Designing a minibinder against the VWFA domain of mouse von Willebrand factor A domain-containing protein 5B2

Target sequence: ELLFLLDGSGAGHKDAIVLAVKSLPAQTLVNLAIFGTLVQPLFPESRPCSDDTVQLICESIETLQTVNGPPDMLAVLDWALGQPQHRAYPRQMFLITAASPTAATTHQALEFMRWHRGAARCFSFALAPACRQLLHDLSVLSRGQAYFLRPGERLQPKLVQALRKALEPALSDI

Starting binder sequence: GPVERFLEDMRQNLIRNGVSPKEASHFTMMMKAVIDFEAAGLDTDPDGDPEDNRILDAKFAAADEEYQ

All structures and changes in binding described here were predicted by a computational model, and none was measured.

The first candidate, I35M, was expected to make little difference to binding. Ile35, in the binder's second helix, lay against the target's Arg164, and methionine did the same. The hydrocarbon stretch of an arginine can serve as a packing surface, and either nonpolar side chain apparently suited it.

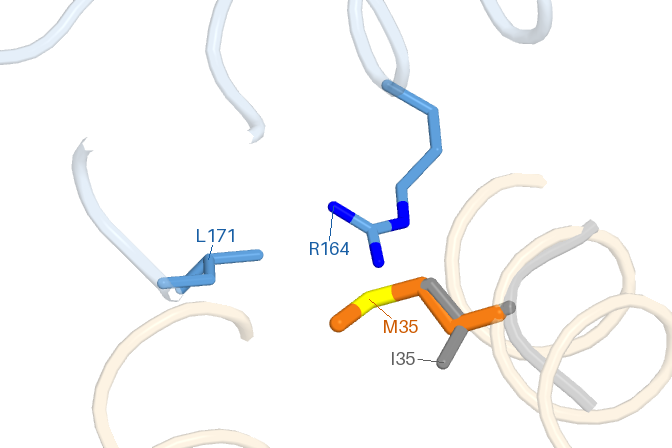
I35M near target Arg164 and Leu171, with the old side chain gray, the new one orange and target residues blue. These views use one predicted model apiece and draw its polar contacts as dashes; some don't hold up in repeat predictions, and the text doesn't count them.

Together, V34F, D47E and F60E were expected to hurt. The binder's Val34 had rested on target Gln161 and Arg164, whereas the larger phenylalanine met Pro157 and hydrogen-bonded to Gln161 through its backbone. Glu47 kept a salt bridge to target Arg132. Glu60 paired with target Arg154, giving up phenylalanine's packing on Pro157 and Gln161. The binder shifted, and its Phe6 left target Leu167 and Leu171 for Val160 and Arg164. Disturbed nonpolar packing was a plausible cause, though no single change could be blamed.

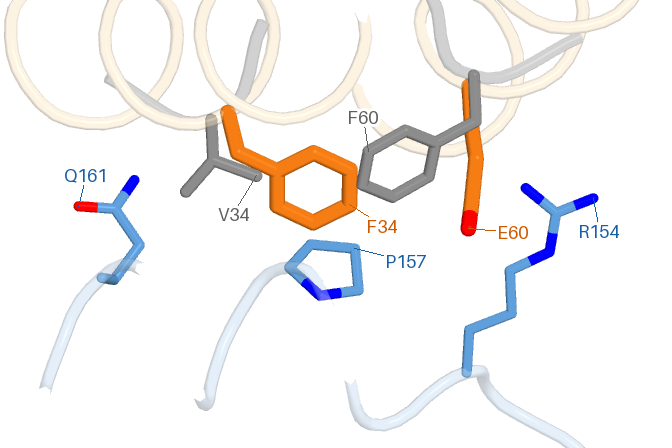
V34F and F60E near target Arg154, Pro157 and Gln161, with the old binder laid onto the new pose.

Next came N13D, D45N and P46L, with no appreciable effect predicted. In the binder's first helix, Asn13 had hydrogen-bonded to the backbone of target Leu24, but aspartate, which lacks the amide donor, only grazed that region. In the binder's loop, Asn45 lost the hydrogen bond to target Gln145, and leucine at 46 exchanged Gln145 and Tyr147 for His136 and Phe148. These contacts seemed replaceable.

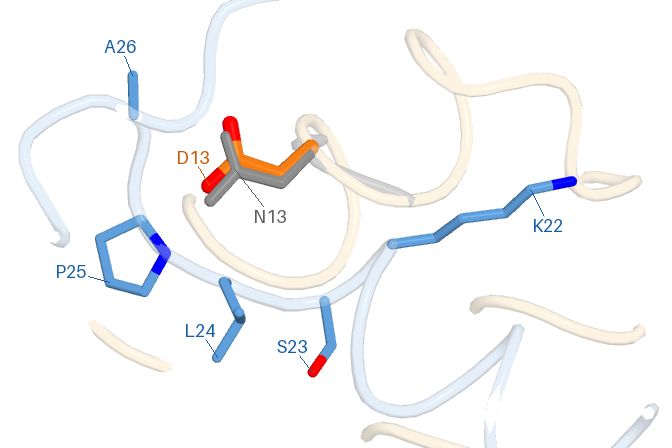
N13D beside target Lys22, Ser23, Leu24, Pro25 and Ala26.

D45R was also expected to be neutral. Arginine leaned on target Gln145 where aspartate had made a hydrogen bond. Tolerance of a charge reversal suggested that this loop position had no strict need for an acid.

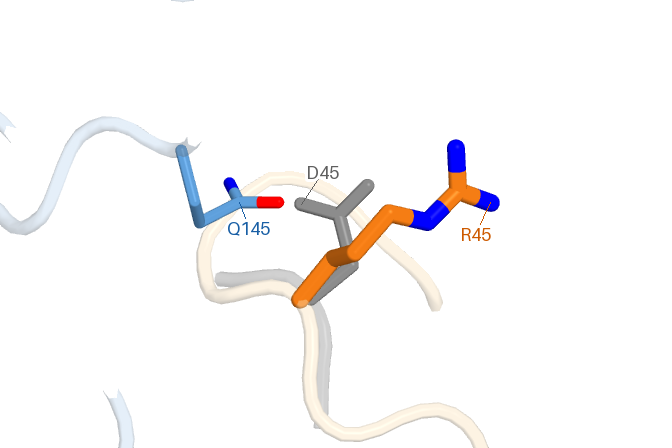
D45R beside target Gln145.

The combination of E38N, D47N and F60L left predicted binding about level. Asparagines at 38 and 47 gave up the salt bridges to target Arg164 and Arg132. Leu60, in the third helix, still covered target Pro157 and Gln161, and the binder's Asp57 gained bonds to Lys158 and Gln161. Either the lost charge pairs were worth little, as exposed ones often are, or the new bonds compensated.

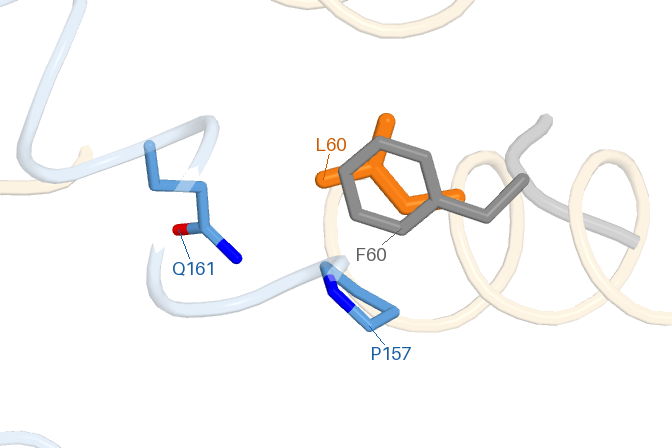
F60L against target Pro157 and Gln161.

For R16S, N17V and T44M, the model expected neither help nor harm. Ser16 was too short to keep arginine's salt bridge with target Asp51. Val17 lost the hydrogen bond to the backbone of target Lys22 but nestled against Lys22, Asp51 and Val54. Met44 replaced a hydrogen bond to target Lys165 with packing against Lys165 and Gln161. Nonpolar contact may have offset the polar losses.

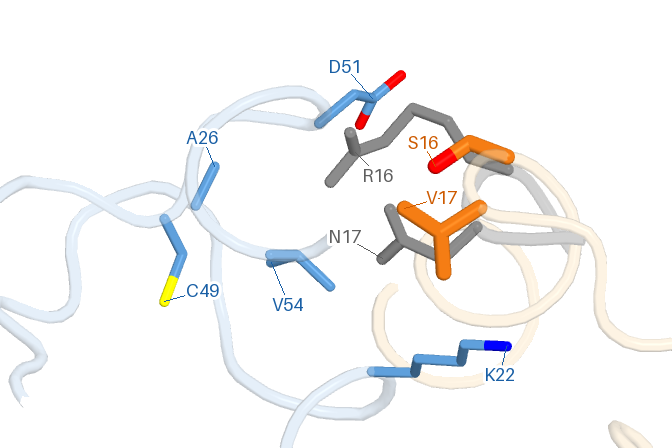
N17V and R16S near target Lys22, Asp51 and Val54.

A candidate with E23L, F27H and D47V was predicted to bind much as before. Leu23 touched target Leu19, as glutamate had. The binder's Phe27 had spanned target Leu19, Ala20, Ser23, Gln156 and Val160, while histidine kept only Leu19 and Gln156, adding a hydrogen bond to the latter. A smaller, polar ring thus seemed acceptable in this company. Val47 dropped the bridge to target Arg132, again without a net penalty.

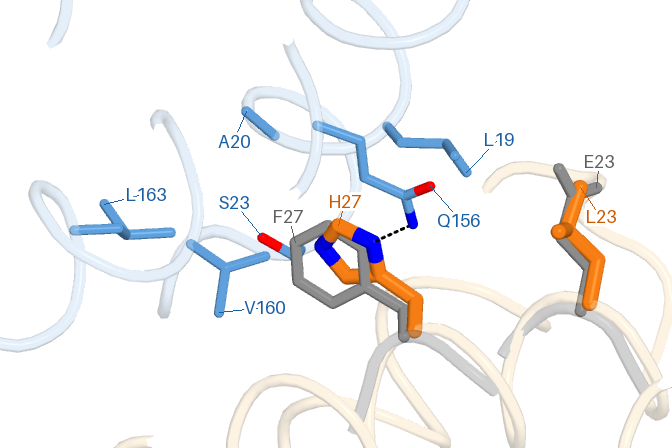
F27H and E23L near target Leu19, Ala20, Ser23, Gln156 and Val160.

N13R, F60L and Y67F were expected to make no real difference. Arg13 hydrogen-bonded to the backbone of target Ser23 as well as Leu24 and lay along Leu24 and Pro25. Leu60 retained target Pro157 but not Gln161, and position 67 stayed off the target. Elsewhere, the binder's Leu14 and Asn17 lost contact with Leu19 and Val54, respectively, so gains and losses may have cancelled.

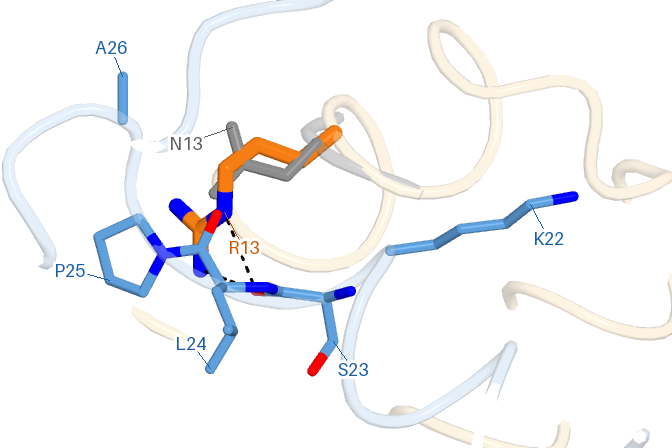
N13R beside target Ser23, Leu24 and Pro25.

With N17Y, predicted binding again held steady. Tyrosine kept asparagine's contact with target Lys22 and Val54 and added packing and a hydrogen bond at Asp51, while the binder's Val19 lost touch with Lys22. Position 17 appeared to accept very different shapes. The starting sequence was still the working design.

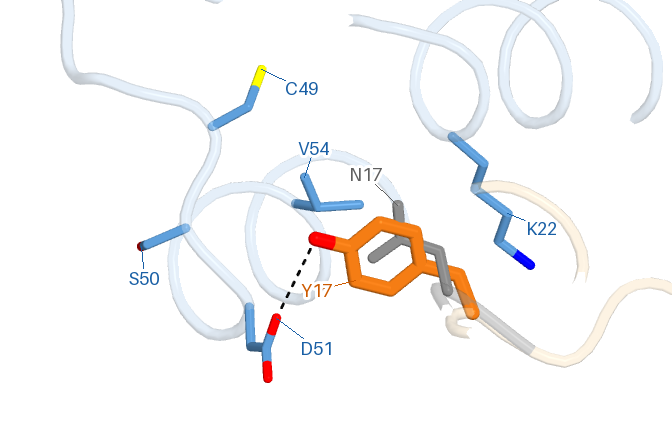
N17Y near target Lys22, Asp51 and Val54.

N53R was expected to help, and it entered the working design. Neither asparagine nor arginine at this third-helix position held a lasting contact with the target, so the contacts did not explain the gain. Arginine favors helices more than asparagine does, which might have steadied the binder.

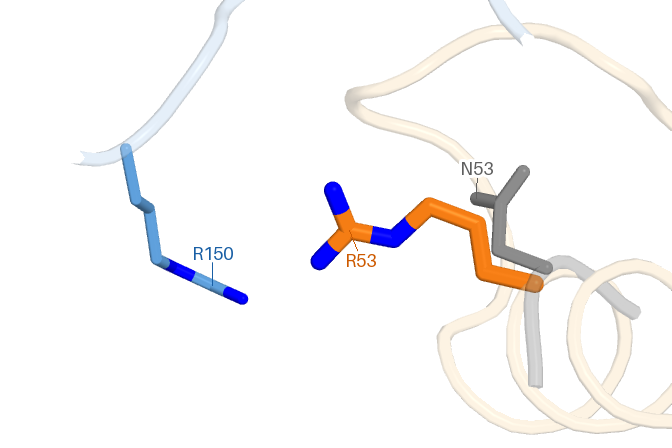
N53R with target Arg150.

On that background, Y67F alone had a neutral predicted effect and was not kept. Both rings, near the binder's C-terminus, stayed clear of the target, so removing the hydroxyl broke no interface bond.

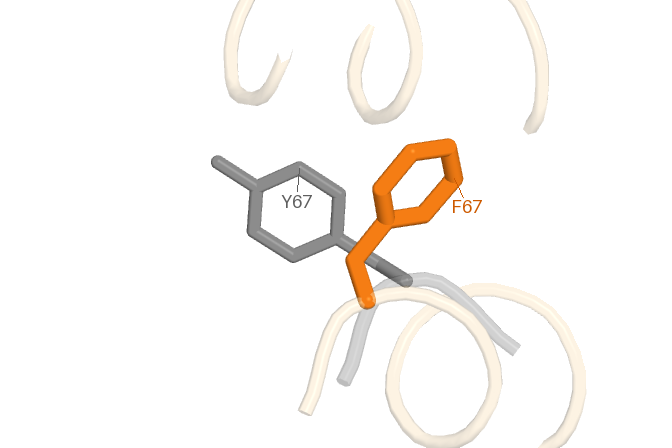
Y67F, with no target residue close enough to be drawn.

L14D, V34Q and P46L were expected to hurt severely. The model could not place this binder reliably, leaving only the old contacts to reason from. Leu14 had sat against target Leu19, Lys22 and Ser23, Val34 against Gln161 and Arg164, and Pro46 against Gln145. Since P46L had been tolerated in an earlier combination, suspicion fell on the other changes. Burying a charge or a polar amide in place of a nonpolar group is costly, but their effects were not separated.

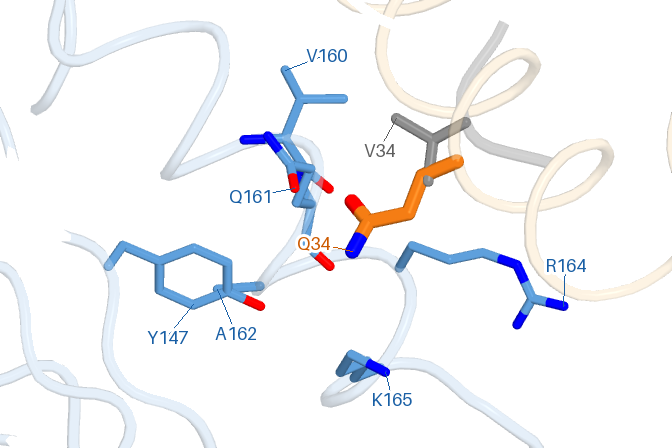
V34Q near target Val160, Gln161 and Arg164, with the variant laid onto the earlier design's pose.

The model expected A63V to help, and the working design took it up alongside N53R. Neither alanine nor valine at this third-helix site engaged the target. Better packing within the binder was conceivable, but the interface offered no explanation.

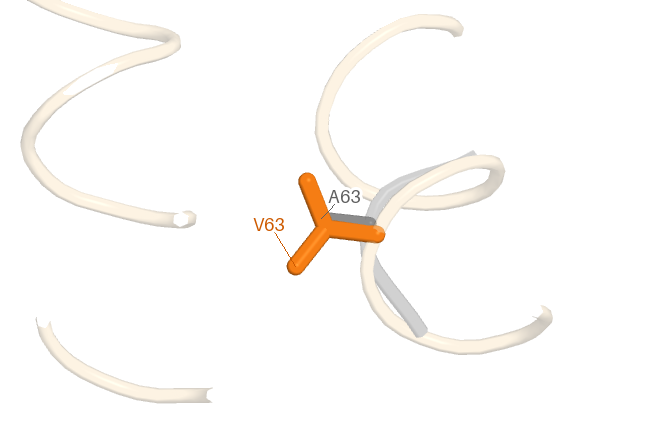
A63V, with no target residue near enough to be drawn.

E23K was predicted to leave binding essentially unchanged and was not adopted. Lysine rested on target Leu19, just as glutamate and leucine had. This second-helix position probably supplied a short run of hydrocarbon, whatever the charge at its tip.

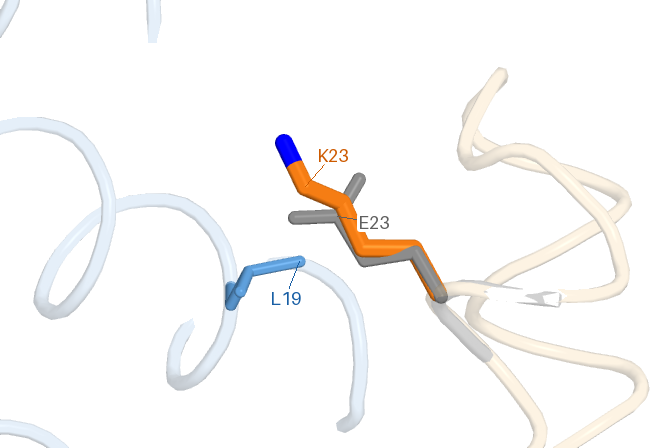
E23K against target Leu19.

Combining R16H, M30T and R53Y was expected to hurt, so the working design stood. His16 hydrogen-bonded to target Asp51, which Arg16 only brushed in this design. Tyr53 bonded to target Lys158 and Gln161, replacing an arginine that now sat near the like charges of Arg150 and Lys158. However, Thr30 reached only target Val160, whereas methionine had also covered Pro157, and the binder's Asn17 and Thr44 lost contacts with Val54 and Lys165. Thinner packing at 30, or removal of the helpful Arg53, may have outweighed the new hydrogen bonds.

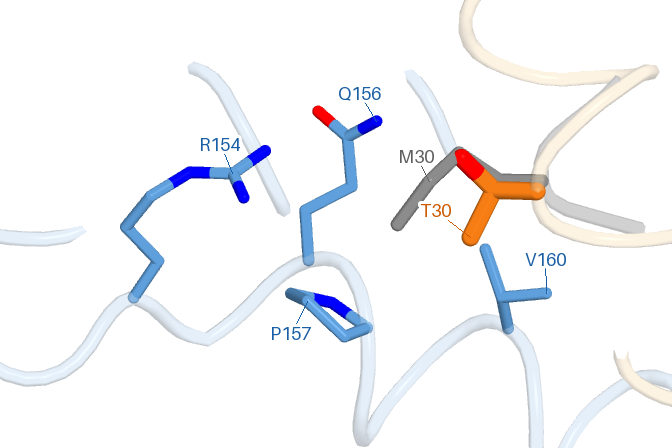
M30T near target Pro157 and Val160.

V3T, F37A and Y67F were together expected to help and were carried forward. None of these positions made a sustained target contact before or after. In the binder's loop, Asp45 gained packing against target Gln145 and a salt bridge to Lys165, while Thr44 lost its hydrogen bond to that lysine. Any effect was presumably indirect. Y67F had been neutral alone, which pointed toward V3T, F37A or the combination.

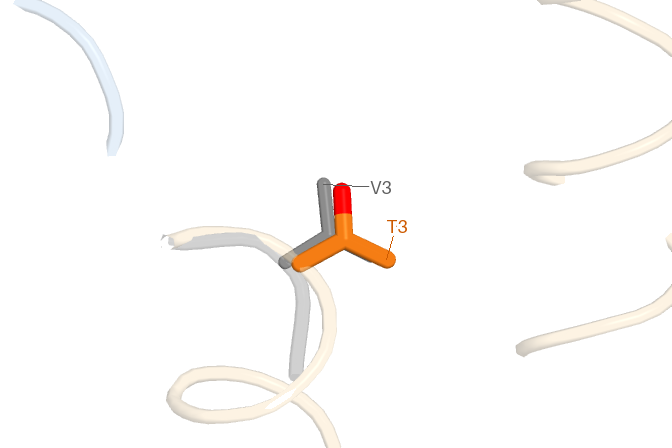
V3T, with no target residue within drawing range.

This last candidate was the best overall. It carried V3T, F37A, N53R, A63V and Y67F, had a confidently modelled interface, and was predicted to bind far better than the starting design.

Final binder sequence: GPTERFLEDMRQNLIRNGVSPKEASHFTMMMKAVIDAEAAGLDTDPDGDPEDRRILDAKFAAVDEEFQ

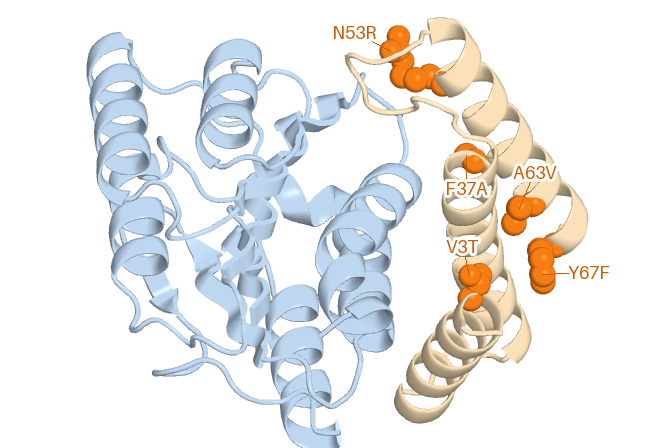
The final complex, with the target pale blue, the binder pale orange and side chains that differ from the start as orange spheres.

Overall, the predictions favored keeping nonpolar side chains against the target's helices. The binder's Leu14 and Phe27 covered the region around target Leu19 and Ser23, and Phe6 met Leu167 and Leu171. Met30, Met31, Val34, Ile35 and Phe60 lined the helix bearing target Pro157, Val160, Gln161 and Arg164. Phe6 and Met31 were never varied, so their importance was inferred from contacts alone. Methionine was tolerated at 35, as were leucine at 60 and histidine at 27 within combinations.

The predictions were permissive at binder positions 13, 16, 17, 23, 38 and 44 to 47, where hydrogen bonds and salt bridges could be traded without a net cost. They disfavored combinations that included an acid at 14 or 60, phenylalanine or glutamine at 34, or threonine at 30, although none of these was tested alone. Every predicted gain came from positions without steady contact with the target, so the favored approach was to preserve the nonpolar face and refine the binder around it, with arginine at 53, valine at 63, and Thr3, Ala37 and Phe67 as a set.